# Tuning a minibinder against a Tannerella serpentiformis hemagglutinin

How can a small protein cover a greasy patch edged with positive charge? This site on the Tannerella serpentiformis hemagglutinin poses that problem, with nonpolar and aromatic side chains lying among arginines and a lysine. All structures here are models, so every effect on binding is a prediction rather than a measurement.

Target sequence, possibly a single domain: MEDFGYQSLIQEMLPDLPLETADEGYSDKLKSAVEDYRAAYRAFDDAVETSGTTSPAVIAARHDKARDNAWRTLRAYVKVCTRHPDPDVAATSTRALQLIRNIGDLSIRNRTDETGRLNTLIQSLREIGAAPLAQAGITPFIDDLERKDHAYREAYQHWIDVKGDRTIGLVQLKRRAADAAYRNLITTVNALIHLNGDAPYAAFVRSVNALIKRNKTTLITRQTLRAKRHLSPMAPSSATDNQQHIES

Starting binder: DDDDDDFFFDDDDDDDDFDELFLKAIDQAIENLDEALKNHPDEDDKQGLKHFKEMLKKVKEKVKKKGEDGGDDDEFFEEFFAFLDEMPIDLPLR

The binder's first helix lies against target Thr73, Tyr77 and Phe141, its second against Val80 and Pro85, and its third against Arg72, Ala76 and Lys79. Each variant carries swaps in the binder and is compared with the template, the best design so far.

## D90N

What does removing a charge from the tail do?

Predicted affinity increases, and D90N enters the template. The binder repositions, but neither Asp90 nor Asn90 holds a steady target contact, so contacts leave the gain unexplained.

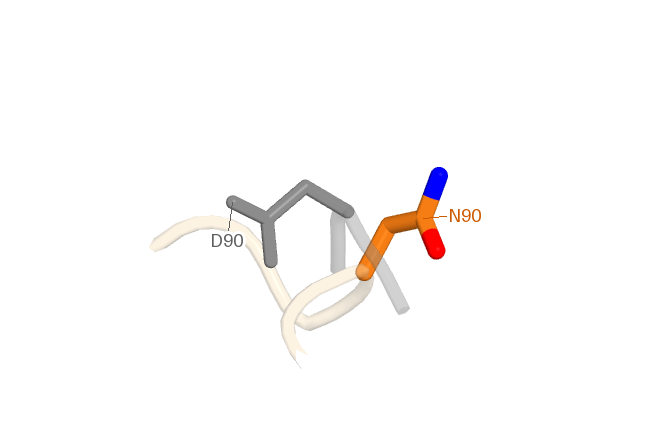
D90N has no target residue near enough to draw; close-ups show old side chains gray, new ones orange and target residues blue. The close-ups each come from a single predicted structure, whose polar contacts are dashed; the text follows the consensus of the predictions, so the two can differ.

## F8T, F22W, I26N, L84Q

How do three polar replacements and a larger ring fare?

Predicted affinity decreases sharply, and no reliable pose emerges. In the template, binder Phe22 nestles among target Thr73, Ala76, Tyr77 and Phe141, while binder Leu84 covers target Lys79 and Val80. Crowding or added polarity could disrupt this packing, but no swap is isolated.

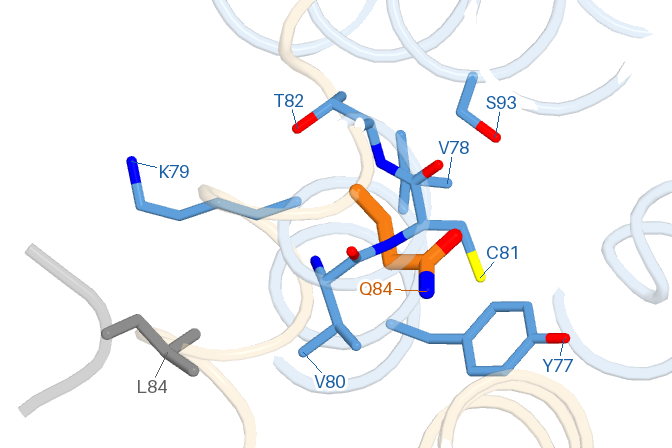
L84Q, overlaid on the earlier pose, near target Lys79 and Val80.

## M87I

What happens when a flexible tail residue becomes branched?

The swap is predicted to impair binding. Both side chains only graze target Arg83, but the binder shifts and its Phe77 loses target Asn69. The cost may be indirect.

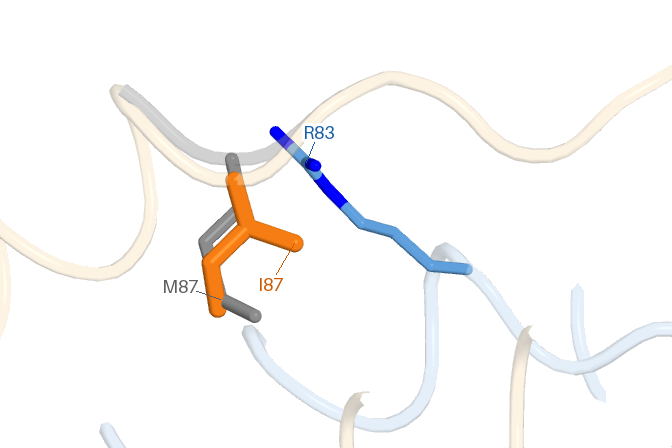
M87I beside target Arg83, with the old binder overlaid on the new pose.

## F80V

Can valine stand in for a ring on the third helix?

The predicted effect is strongly negative, with no dependable pose. Binder Phe80 rests on target Ala76, whose tiny side chain leaves room for a bulky partner. Valine probably cannot fill that space and may also weaken the helix.

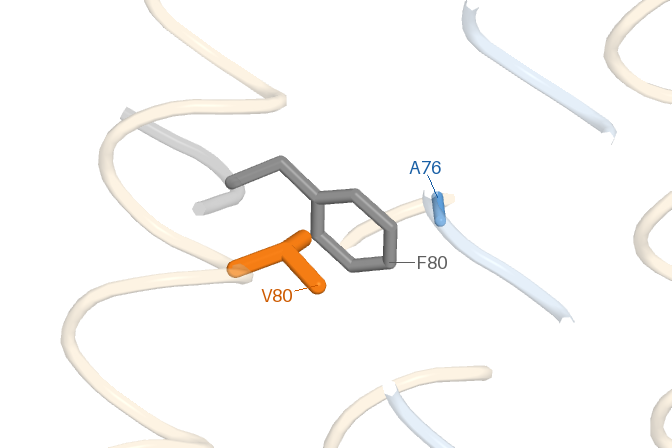
F80V opposite target Ala76.

## A29Q, M87I, L91I, P92I

What comes of one glutamine and three tail isoleucines?

This variant is predicted to improve binding, and all four swaps join the template. Binder Ala29 had no steady contact, whereas the longer Gln29 hydrogen-bonds to target Tyr77 and His84. Binder Ile87 now leans on target Arg83 and makes a backbone hydrogen bond to it, while binder Leu84 loses its own. Positions 91 and 92 touch little.

Gln29 is a plausible contributor, though credit belongs to the set. M87I was unfavorable alone, so its effect may depend on context.

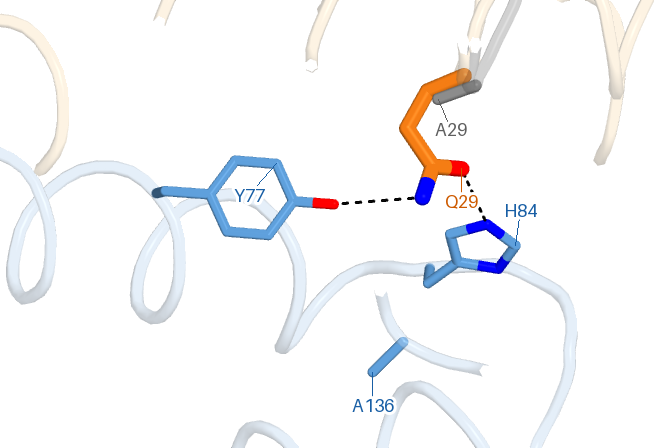
A29Q with target Tyr77, His84 and Ala136.

## Q29E

Does an acid of the same shape serve as well?

It is predicted to be very harmful, and the pose becomes uncertain. Glutamine both donates and accepts hydrogen bonds, while charged glutamate only accepts and is costly to bury. The pocket by target Tyr77 and His84 seems to prefer the neutral amide.

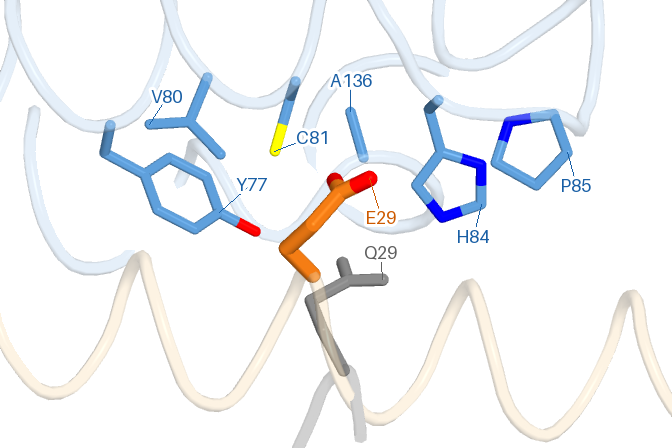
Q29E, overlaid on the earlier pose, among target Tyr77, His84 and Ala136.

## G48A, F81D, L84A, I89N

What follows when large nonpolar residues become smaller or polar?

The predicted effect is positive, and all four swaps are carried forward. Binder Phe81 lay on target Arg75 and Ala76; Asp81 instead forms a salt bridge and a backbone hydrogen bond with target Lys79. Binder Ala84 keeps only the Lys79 contact of the former leucine, and Asn89 hydrogen-bonds to target Arg83, which Ile89 merely brushed. Binder Ala48, like the glycine, skims target Pro85.

The pose adjusts, bringing binder Phe77 onto target Thr73 and binder Phe80 onto target Val80. Polar partners for the basic rim plausibly help, though no swap is tested alone.

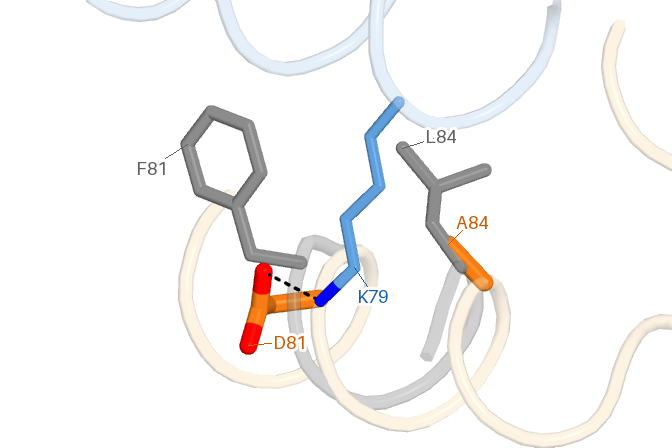
F81D and L84A beside target Lys79, with the old binder overlaid on the new pose.

## D2E, D10R, D72S, E75Y

Do acids away from the main interface matter?

The variant is inferior by the score. Binder Asp10 only grazed target Arg62, and none of the new residues holds a steady contact. Lost negative charge near a basic site might matter, but the contacts offer no clear cause.

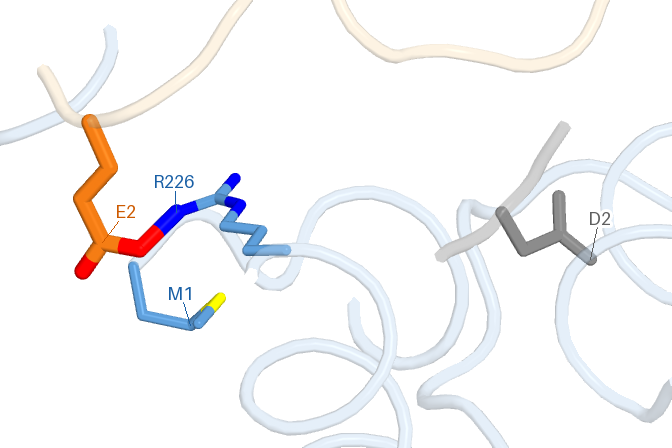
D2E near target Met1 and Arg226, with the old binder overlaid on the new pose.

## E78A

What about trimming one acid on the third helix?

The swap is predicted to be harmless but no help, so the template stays. Neither side chain steadily touches the target. As the pose shifts, binder Asn89 loses its bond to target Arg83 and binder Asp16 gains one to target Asn69, changes that may offset each other.

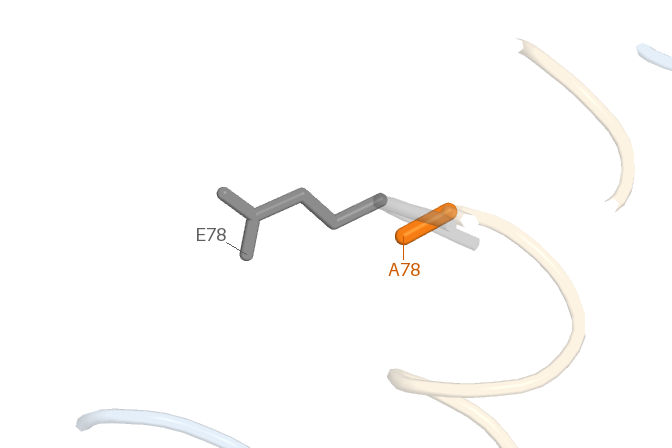
E78A, with no target residue near enough to draw.

## F7Q, D69E, D74K, E75D

How does a set containing a charge reversal perform?

Predicted affinity decreases. Binder Asp74 formed a salt bridge with target Arg72, and Lys74 puts a like charge there, making repulsion the likeliest cause. Binder Gln7 also gives up the phenylalanine's faint contact with target Met1 and Phe4, while the other swaps make no steady contact.

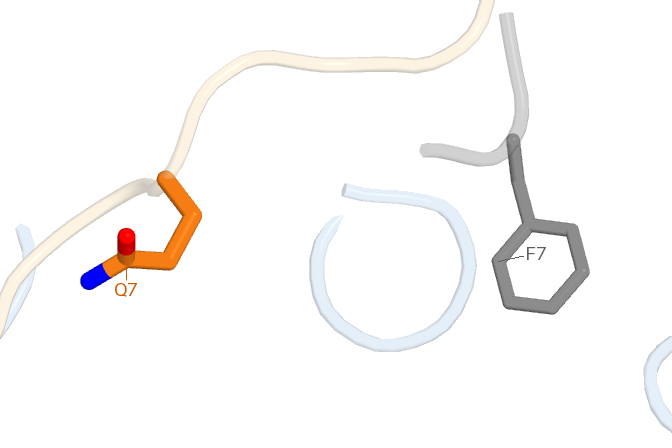
F7Q, with the old binder overlaid on the new pose and no target residue near enough to draw.

## D1V, L56Y, G71Q, E79D

What does a set with a new ring on the second helix do?

It is predicted to impair binding severely. Binder Leu56 hardly reached target Val80; Tyr56 presses on both Val80 and His84, and the other swaps stay clear. Meanwhile binder Gln29 loses its hydrogen bonds to target Tyr77 and the Ala136 backbone. The ring may be crowding that pocket.

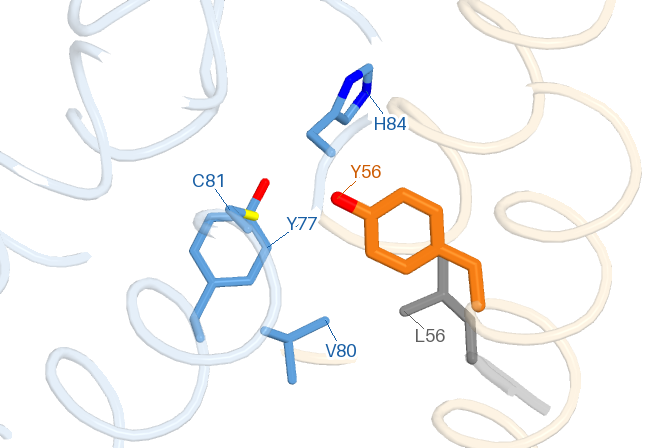
L56Y against target Tyr77, Val80 and His84.

## F22Y, K24R, G71I, N89D

How are an added hydroxyl and an added acid received?

The variant is far inferior by the score. Binder Tyr22 keeps the phenylalanine's packing, adds target Phe141 and hydrogen-bonds to the backbone of target Ala76 and Tyr77. Binder Asp89 turns the hydrogen bond to target Arg83 into a salt bridge, but binder Asp81 loses its backbone bond to target Lys79.

These contacts hardly explain so large a drop. Positions 24 and 71 make no steady contact, though replacing a loop glycine could strain the binder.

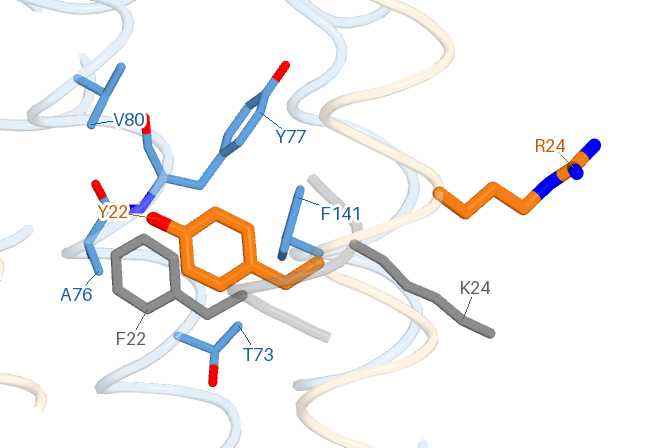
F22Y and K24R, with target Thr73, Ala76, Tyr77 and Phe141.

## D74Y, E75Y, D81Q, P88G

Can neutral residues replace three acids while a proline becomes glycine?

Predicted affinity decreases steeply, leaving no trustworthy pose. The swaps remove the acids that pair binder Asp74 with target Arg72 and binder Asp81 with target Lys79. That double loss is a likely cause, and glycine may loosen the tail too.

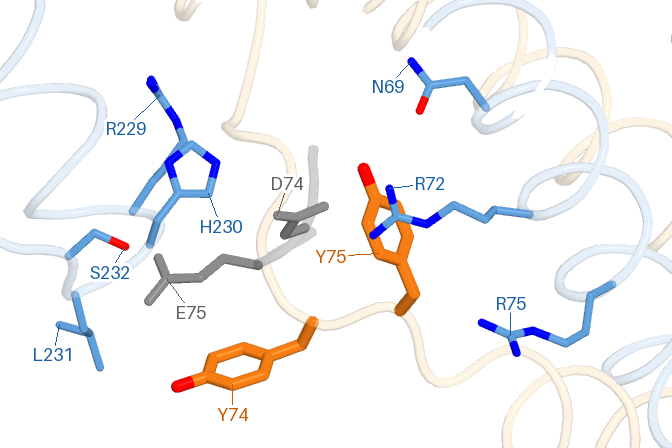
D74Y and E75Y, overlaid on the earlier pose, near target Asn69, Arg72 and Arg75.

## F22G, D81L, D85Q, I87L

What if a central ring and two acids change together?

The set is predicted to be very harmful, and its placement is unresolved. Binder Gly22 has no side chain to cover target Thr73, Ala76 and Tyr77, and neither Leu81 nor Gln85 can form a salt bridge with target Lys79. Either loss could suffice, obscuring the role of I87L near target Val80 and Arg83.

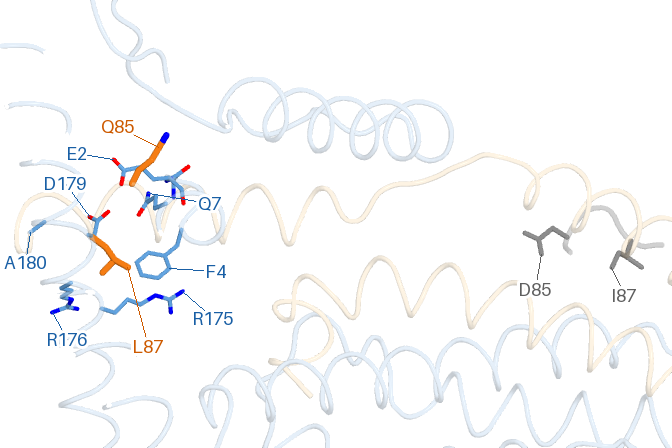
I87L and D85Q, overlaid on the earlier pose, with target Met1, Phe4 and Arg175.

## D11L, L21R, F22Y, N89H

How does Tyr22 fare in different company?

Predicted affinity is about unchanged, and the template stays. Binder Arg21 abandons the leucine's packing on target Pro140, Phe141 and Asp144 and approaches the like-charged target Arg147. Binder Tyr22 leaves target Ala76 and Tyr77 to hydrogen-bond with Asp144. Binder Leu11 gains target Arg62, while binder His89 lies on target Arg83 and bonds to the Thr82 backbone.

Gains and losses appear to cancel, so tyrosine at 22 is not always costly.

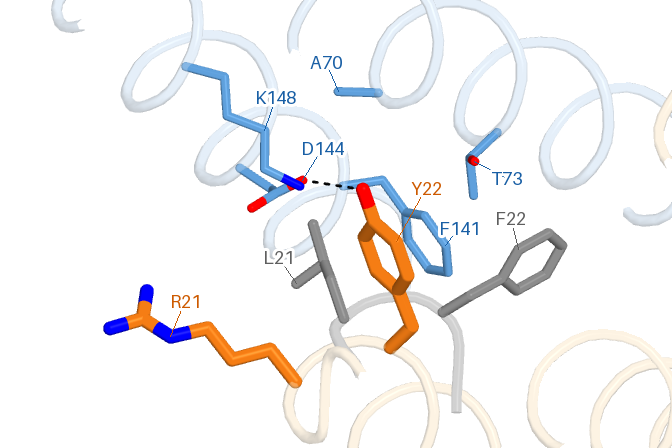
F22Y and L21R near target Thr73, Phe141 and Asp144, with the old binder overlaid on the new pose.

## L49S, D69Y, D74Q, N90H

What results from changes at both ends of the site?

The predicted effect is negative. Binder Ser49 barely reaches target Pro85, which leucine covered, and binder Gln74 cannot keep the salt bridge to target Arg72. Binder His90 gains Pro85 packing and a backbone bond to target Arg83, apparently too little to compensate. Binder Gln29 also loses its bond to target Tyr77.

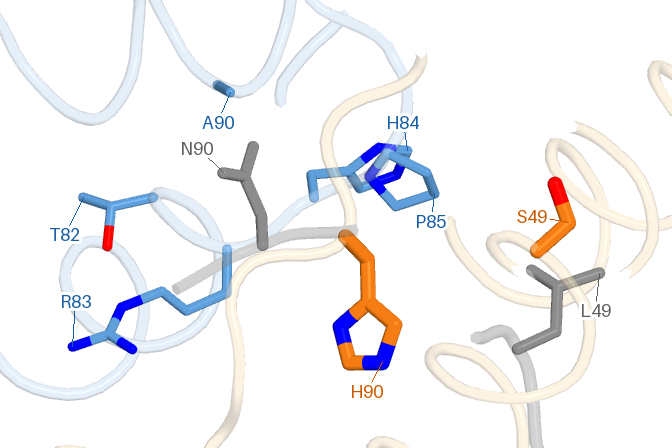
N90H and L49S around target Arg83, His84 and Pro85.

## D11E, A48E, D72Y, E75D

What do these swaps at the margins bring?

They are predicted to impair binding. Binder Glu48 skims target Pro85 as alanine did, and the rest make no steady contact. The binder shifts, its Phe22 and Phe77 losing target Thr73 and its Asp73 losing target Asn69, but the trigger is unclear.

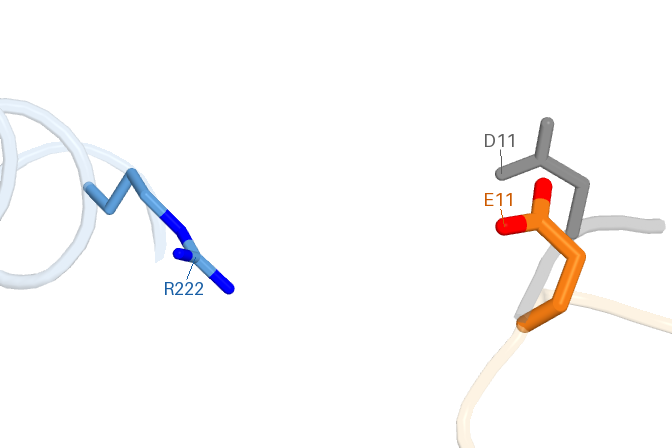
D11E near target Arg222.

## What this target wants

The best design combines D90N, A29Q, M87I, L91I, P92I, G48A, F81D, L84A and I89N. It is far superior to the start by the score, with a confidently modeled interface.

Final binder: DDDDDDFFFDDDDDDDDFDELFLKAIDQQIENLDEALKNHPDEDDKQALKHFKEMLKKVKEKVKKKGEDGGDDDEFFEEFDAFADEIPNNIILR

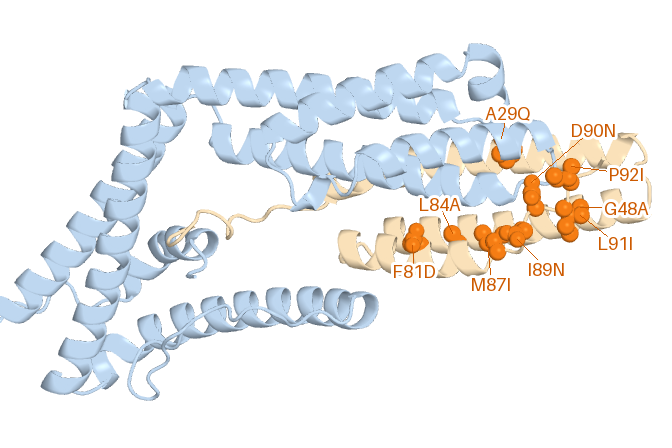
The final complex, with the target pale blue, the binder pale orange and changed side chains as orange spheres.

The predictions favor a bulky nonpolar center: binder Phe22, Phe77 and Phe80 over the target surface from Thr73 to Val80, flanked by binder Leu21 on target Phe141 and binder Leu49 and Phe52 on target Pro85. They also favor a neutral amide at binder position 29, facing target Tyr77 and His84. Single swaps directly support Phe80 and Gln29; the others rest on contacts and combined swaps.

At the rim, the models favor binder Asp74 opposite target Arg72, binder Asp81 and Asp85 opposite target Lys79, and binder Ile87 and Asn89 beside target Arg83. They argue against shrinking the central rings, placing an acid at 29 or removing the paired acids and, less certainly, against added bulk at 56.